Researcher: The target is an mRNA interferase from Verrucomicrobiota, possibly a single domain of it.

Target sequence: MNPSVITKINSFEVWLADFGFIGKIRPVLILSIPQENDARNLVVVLPLTSQIRGLRGEVNIGKPKWLPKQSAVNIQGIASIDANKLVRKMGKLTDSQITNIKEKLCEYLSL

Starting nanobody: EVQLAESGGGLVEPGGSLRLSCAASGRTSGITYLGWGRQAPGKQRELVATIVRTYYKEYVDSVKGRFTISRDNAKNTVYLQMNSLKPEDTAVYYCNAQLRPGRLYFAESWGQGTQVTVSS

The two are predicted to dock like this:
Amino acid sequence: MNPSVITKINSFEVWLADFGFIGKIRPVLILSIPQENDARNLVVVLPLTSQIRGLRGEVNIGKPKWLPKQSAVNIQGIASIDANKLVRKMGKLTDSQITNIKEKLCEYLSL
Amino acid sequence: EVQLAESGGGLVEPGGSLRLSCAASGRTSGITYLGWGRQAPGKQRELVATIVRTYYKEYVDSVKGRFTISRDNAKNTVYLQMNSLKPEDTAVYYCNAQLRPGRLYFAESWGQGTQVTVSS
């Protein structure tokens, strides 16, 4: 066996998450990952959707090369998950997309 | 650790088909996905297809509609059915597994590779 790459989970990457049920494998955007002294060992995520409605609570991210379809980040779907649900890194958002998502997330959450 | 053994490569004419196989053995319970990558001369290795469980499949655009990944969980074997082969598909094809050695870390494992050559 020849392991060649160690990959770690980072904020503002998009990962596939496997929630354990058929049809429950979906991309999520990583917002935060736990650090050693955090109260919990959870990853905060926003799911992606290809069912784009163009309404408040969505942020359109286009069709990056590493996604199969036009996609949006669903702010309303904010959740915390166990890191063991993450299965594959898909890609990372651009700096401008990250800035926009931070702004829309703050607006949506009244922060 | 995980051992990956590929087979099924060869020489084929344009438009032809090949089926690659990869047997995974060892500590396979830590695998988060299986897949196939390829490396053409002078190019970087690229993932071409991945499968999570038996049904969530992804492909690079250049092979969509021509290649099909599948998996036999009972034997820890992953397959790549390659149809309508083109000269640009010529490459060494590597079986790929991703493992989770730690909670926030993943490691990739690659097989030894099998040569696929598409030429007249």

Modeller: All structures and binding changes here come from computational prediction, not laboratory measurement.

Researcher: Numbering each chain sequentially, the binder's V52 in CDR2 rests against target I25 and V87. Its R100 in CDR3 hydrogen-bonds to the target backbone at A83, N84 and L86. If I introduce V52Y/R100S, does predicted binding go down?

Modeller: Yes, it drops, and the variant has no reliable pose. Tyrosine may crowd the valine's site, or serine may be too short to reach that backbone.

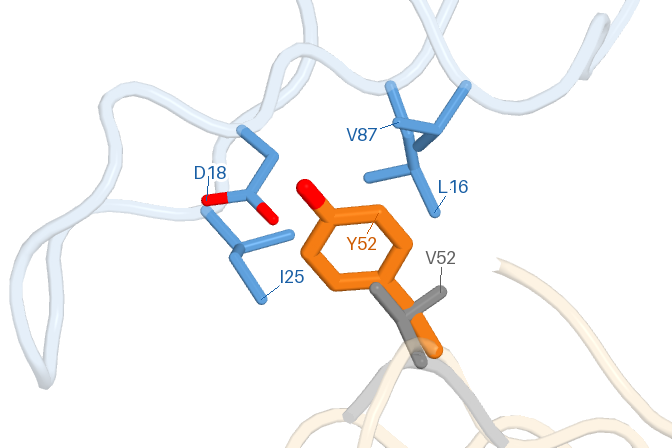
V52Y, laid onto the earlier pose near L16, D18, I25 and V87, with the old side chain gray, the new one orange and target residues blue. In every panel, a dashed line is a polar contact in that particular model; the text follows the consensus of the predictions, so the two can differ.

Researcher: Binder Y56, also in CDR2, lies on target L16 and I25. Is the predicted effect of Y56D on affinity positive, negative or null?

Modeller: Negative. The binder's placement becomes uncertain, plausibly because a charged carboxylate suits this hydrophobic patch poorly.

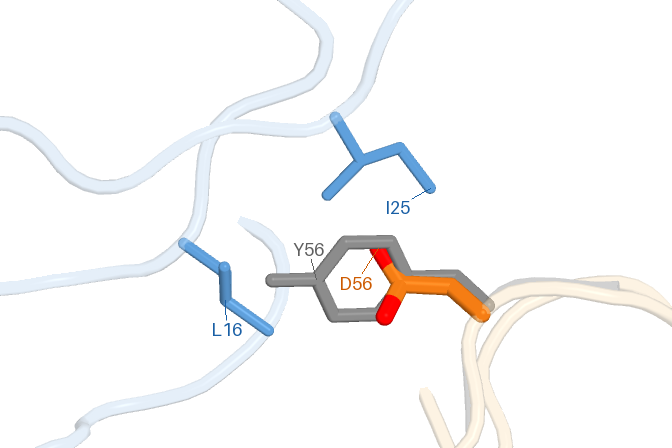
Y56D beside target L16 and I25.

Researcher: Binder Y33 in CDR1 leans on target R88. L104 in CDR3 touches target P34 and pairs backbones with I9. Describe the predicted binding consequence of Y33F/L104I.

Modeller: None. F33 still meets R88, and I104 keeps the pairing and P34 while adding packing against K8 and I9. Both replacements are conservative, which probably explains the tie. The starting design remains the current lead.

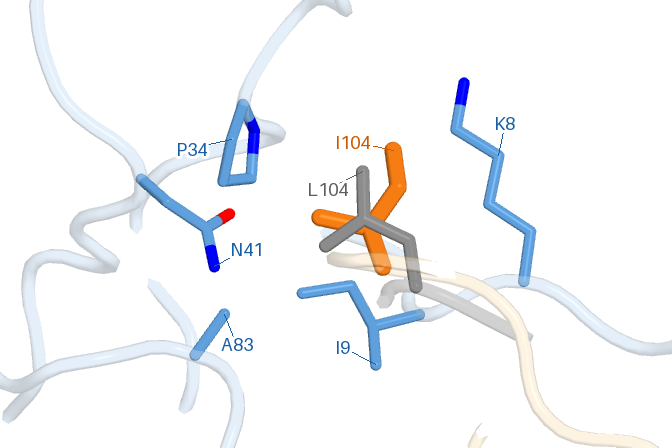
L104I among target K8, I9 and P34.

Researcher: Binder F106 in CDR3 pairs backbones with target T7 and nestles against I9, W15 and L86. With R100 bonded to the target's A83, N84 and L86, is R100K/F106I a predicted upgrade?

Modeller: No, more of a sidegrade. K100 still bonds to A83 and L86, and I106 keeps everything but L86. Preserving a long cation and a hydrophobic side chain seems sufficient.

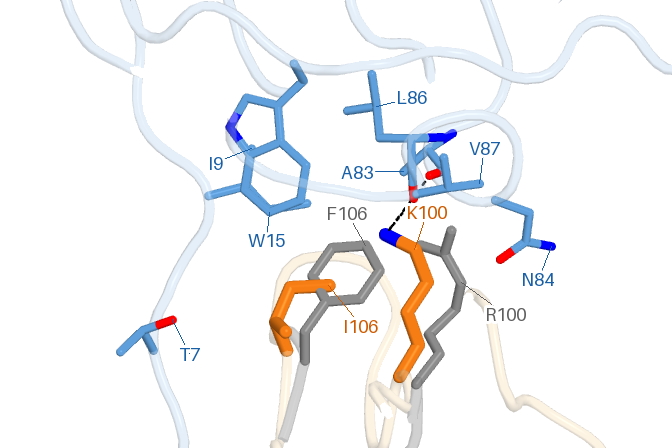
R100K/F106I with target T7, I9, W15, A83, N84 and L86.

Researcher: I'm deciding whether to order Y33F alone, changing the ring that lies on target R88. Is it expected to bind better or worse than the current lead?

Modeller: Neither, it's about the same. F33 touches target V87 as well as R88, and the hydroxyl appears dispensable.

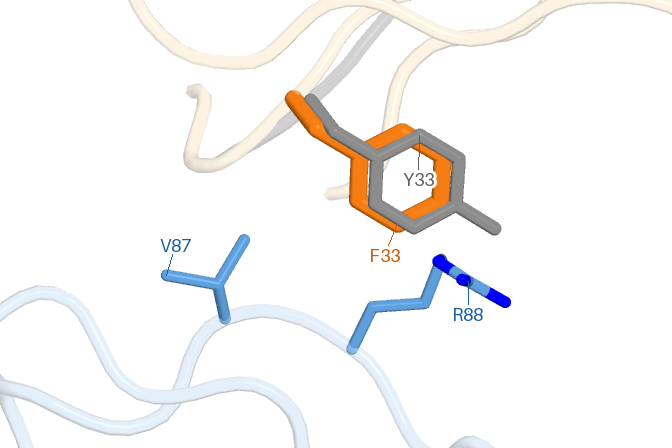
Y33F next to target V87 and R88.

Researcher: What happens to predicted binding with R100P/F106G? That replaces the arginine bonded to the target backbone and the ring against target I9, W15 and L86.

Modeller: It probably stays level. P100 has no lasting contact, and G106 keeps only the backbone bond to T7. Binder T32 and V52 leave target V87, while binder Y33 gains V87 and a hydrogen bond to R88, and binder Q98 settles against R88. That rearrangement may compensate.

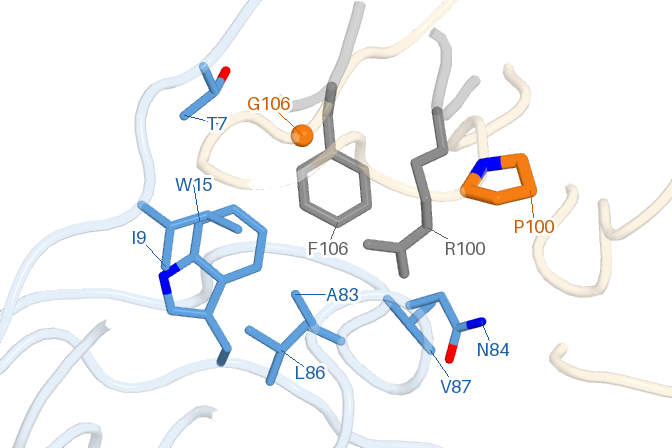
R100P/F106G with target T7, I9, W15, A83, N84 and L86.

Researcher: If I introduce only R100P, replacing the arginine bonded to target A83, N84 and L86, does predicted binding go down?

Modeller: Yes, it drops, with no dependable pose. Proline cannot donate those hydrogen bonds and restricts the loop. Perhaps glycine at 106 gives the loop enough freedom to accommodate it.

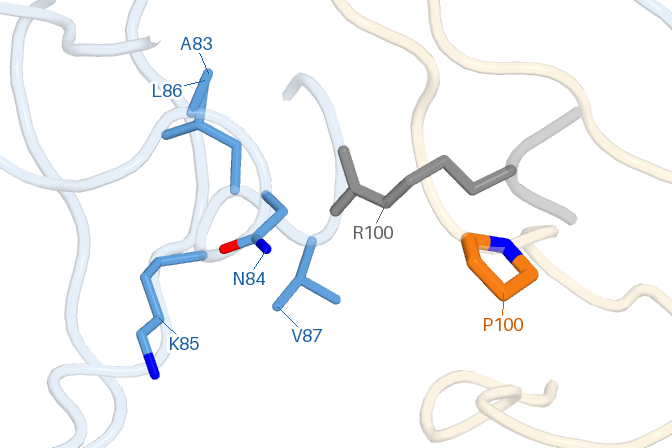
R100P facing target A83 through V87.

Researcher: Binder I31 in CDR1 has no persistent target contact, Y33 leans on target R88, and L104 meets target I9 and P34. Is the predicted effect of I31F/Y33F/L104I positive, negative or null?

Modeller: Positive, and this becomes the current lead. I104 keeps its backbone bond and touches K8 and P34, while neither phenylalanine steadily touches the target. Binder S109 gains a hydrogen bond to target S4, and binder W110 a backbone bond to target N2. Since Y33F/L104I is neutral, I31F appears to make the difference in this combination, perhaps by shaping the loops.

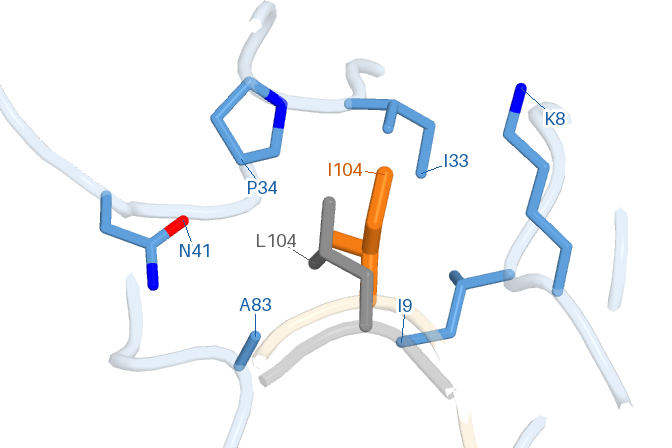
L104I with target K8, I9, I33 and P34.

Researcher: Binder Y56 still covers target L16 and I25. What is the predicted consequence of Y56D on this lead?

Modeller: Decline. Again no convincing pose emerges, so the apparent mismatch between charge and hydrophobic surface persists.

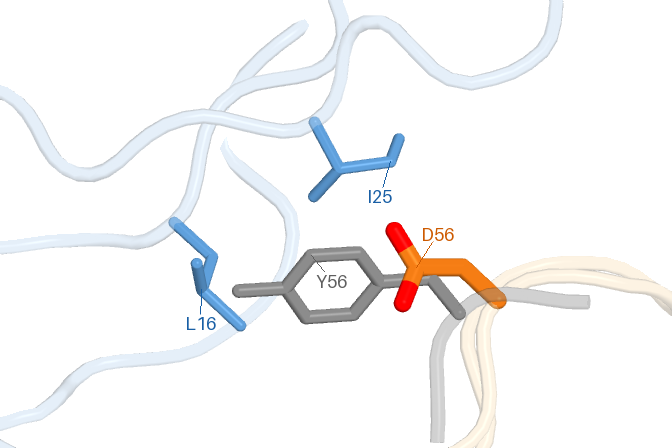
Y56D near target L16 and I25.

Researcher: Binder Q98 in CDR3 hydrogen-bonds to the backbone of target V87, and Y56 sits on target L16 and I25. Is Y56M/Q98L a predicted upgrade?

Modeller: No, a large downgrade, leaving the binding pose unresolved. Leucine cannot make glutamine's hydrogen bond and may offer too little packing in exchange, but the methionine could also be responsible.

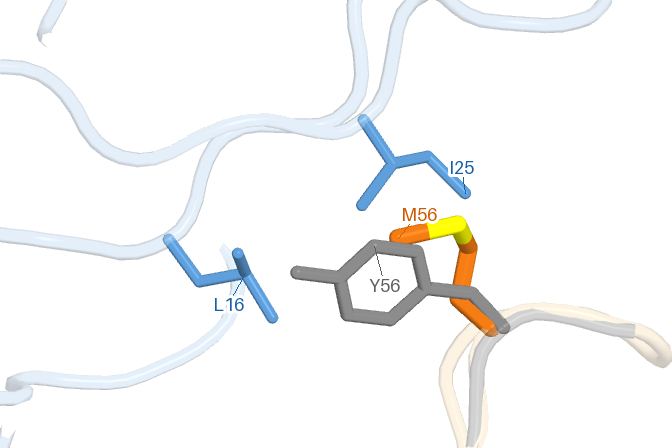
Y56M, laid onto the earlier pose beside target L16 and I25.

Researcher: Take Q98W/P101L. Q98 has that bond to target V87, and P101 in CDR3 only grazes target I6. Should it bind better or worse than the current lead?

Modeller: Far better in the prediction, so it becomes the current lead. W98 spreads across target T7, W15, R88 and K89, and L101 packs against I6. Binder F33 gains target L16 and binder F106 gains V87, although binder V52 loses V87 and Y105 loses I6. The broad indole probably suits the target's tryptophan and the aliphatic stems of its basic residues, but leucine may share the credit.

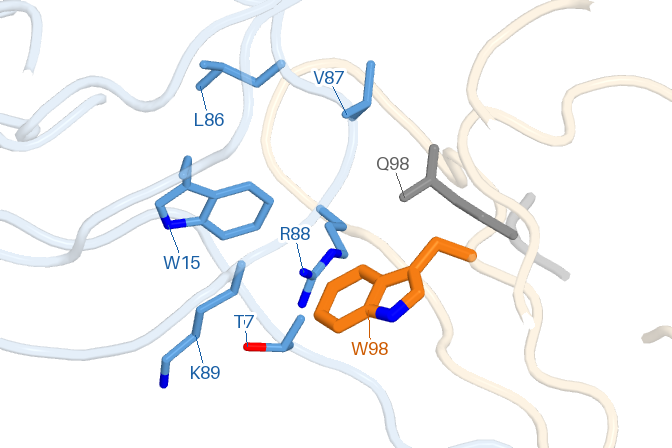
Q98W among target T7, W15, V87, R88 and K89.

Researcher: In CDR3, R100 bonds to target A83, N84 and L86, E108 pairs backbones with target V5, and S109 hydrogen-bonds to target S4. What happens to predicted binding with R100L/E108L/S109R?

Modeller: It probably deteriorates, by a lot. L100 touches A83 and N84 without hydrogen bonds, L108 keeps the pairing, and R109 merely brushes S4. Binder T32 also leaves target V87, and binder R53 sits near the like-charged target K85. Lost polar contacts are a plausible cause, though no single replacement can be blamed.

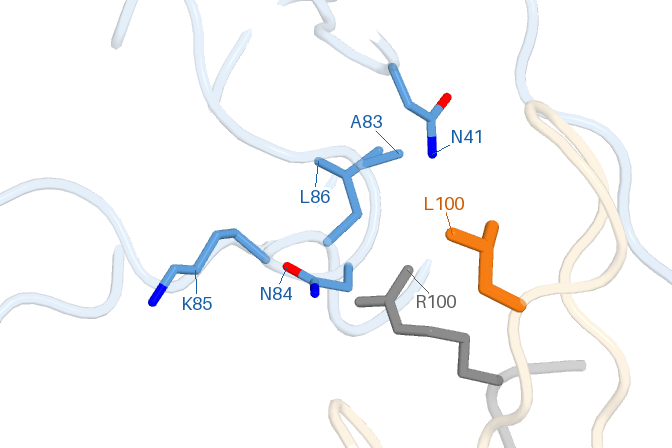
R100L beside target A83, N84, K85 and L86.

Researcher: Binder F33 touches target L16 and R88, while W98 covers target T7, W15, R88 and K89. If I introduce F33Y/W98E, does predicted binding go down?

Modeller: Yes, sharply. Y33 keeps only R88, E98 scarcely reaches the target, and binder F106 loses target L86 and V87. A salt bridge from binder E58 to target R88 does not rescue it. Since Y33F alone is neutral in the starting design, losing the indole is the likelier cause, even with basic residues nearby to attract glutamate.

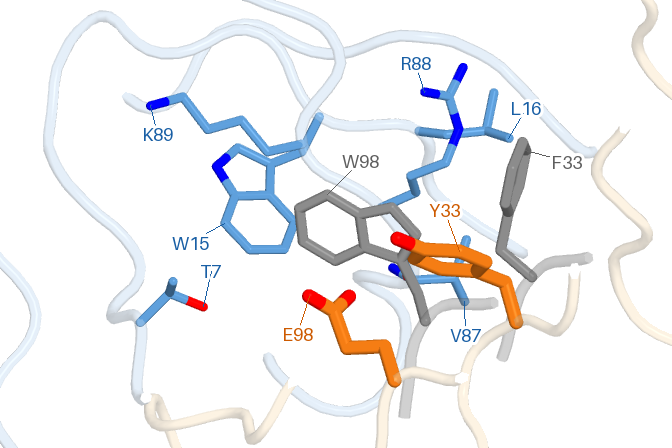
F33Y/W98E with target T7, W15, L16, R88 and K89.

Researcher: Binder R103 in CDR3 lies against target N41. Is the predicted effect of R103N positive, negative or null?

Modeller: Null. N103 hydrogen-bonds to N41, apparently an even trade, so positive charge seems unnecessary here.

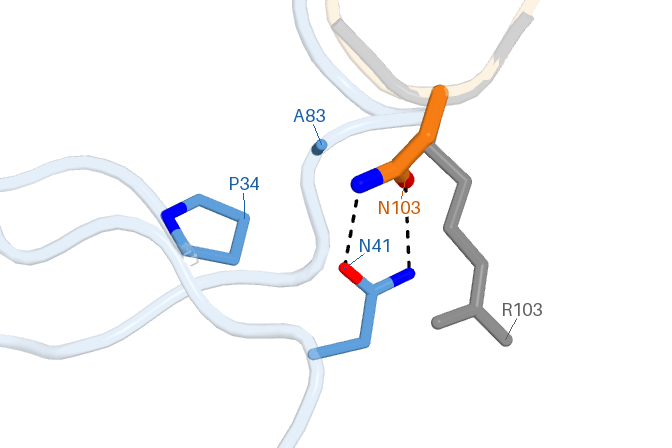
R103N near target P34, N41 and A83.

Researcher: Binder Y55 in CDR2 now only skims target G23 and I25. Describe the predicted consequence of Y55V.

Modeller: Improvement. This becomes the current lead, although V55 makes no sustained contact. Binder I104 gains target Q35 and Y105 gains E36, while binder R53 loses packing on target D18 but keeps their salt bridge. Removing a little-used ring may let the binder settle differently, but the local contacts don't explain the gain.

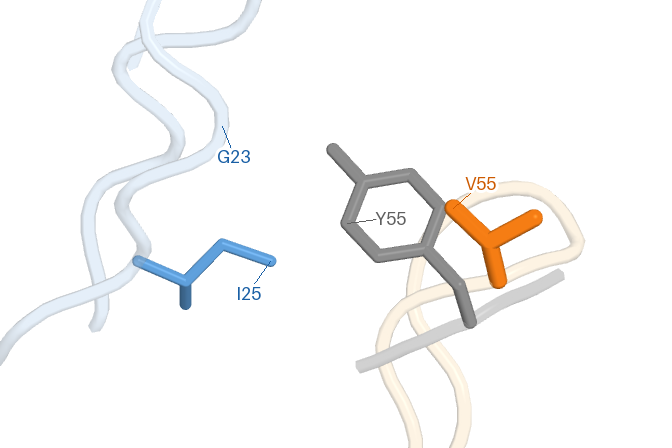
Y55V near target G23 and I25.

Researcher: Binder T32 in CDR1 packs against target V87 and bonds to its backbone, and R53 in CDR2 has that salt bridge. I104 touches target K8, I9 and P34 through E36. Is T32V/R53I/I104M a predicted upgrade?

Modeller: No, a downgrade. V32 keeps the packing but has no hydroxyl to bond with, and I53 loses contact, though binder T54 now bonds to D18. M104 stays paired with I9 and packs against target I33, P34 and V43, while binder R103 and Y105 release target E36. The lost polar interactions may matter, but the replacements cannot be separated here.

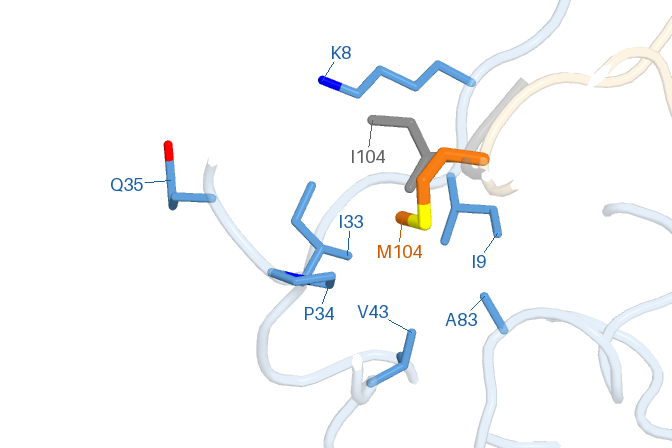
I104M among target K8, I9, I33, P34, Q35 and V43.

Researcher: Binder Y56 now rests on target G23 and I25, and I104 spans target K8, I9 and P34 through E36. Would Y56A/I104M be expected to bind better or worse than the current lead?

Modeller: Neither, it's about the same, so the lead stays. A56 still touches I25, and M104 keeps I9 and P34 and adds I33. The E36 contacts vanish again, which points to T32V or R53I behind the previous decline. Alanine's tolerance also suggests that aspartate's problem at 56 is charge more than size.

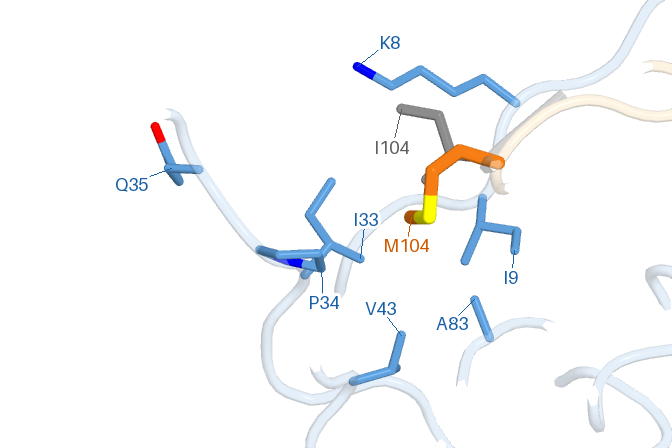
I104M with target K8, I9, I33, P34 and Q35.

Researcher: Which design is best overall?

Modeller: The one carrying I31F/Y33F/Y55V/Q98W/P101L/L104I. Its modelled interface is confident, and its predicted binding is far better than the starting design's.

Final sequence: EVQLAESGGGLVEPGGSLRLSCAASGRTSGFTFLGWGRQAPGKQRELVATIVRTVYKEYVDSVKGRFTISRDNAKNTVYLQMNSLKPEDTAVYYCNAWLRLGRIYFAESWGQGTQVTVSS

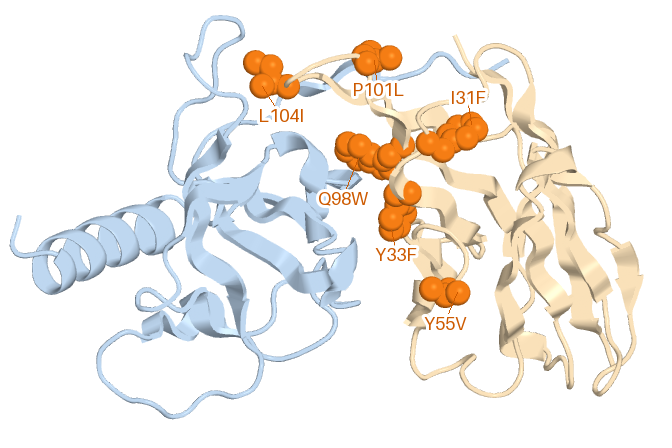
The final complex, with the target pale blue, the binder pale orange and side chains that differ from the start as orange spheres.

Researcher: What does this target want from a binder?

Modeller: The predictions favor a CDR3 that pairs backbones with target V5, T7 and I9 through binder positions 108, 106 and 104, with hydrophobic side chains at 104 and 106. They favor tryptophan at binder 98 against target W15, R88 and K89, together with leucine at 101 against target I6. Binder 100 is best served by arginine or lysine reaching the target backbone around A83 to L86.

In the binder's other loops, they favor phenylalanine at 31, an aromatic at 33, valine over tyrosine at 55, and a hydrophobic contact from 56 to target I25. Keeping T32 on target V87 and R53 on target D18 looks prudent. They disfavor aspartate at 56, proline alone at 100 and, on evidence from combined replacements, glutamate or leucine at 98 and serine or leucine at 100.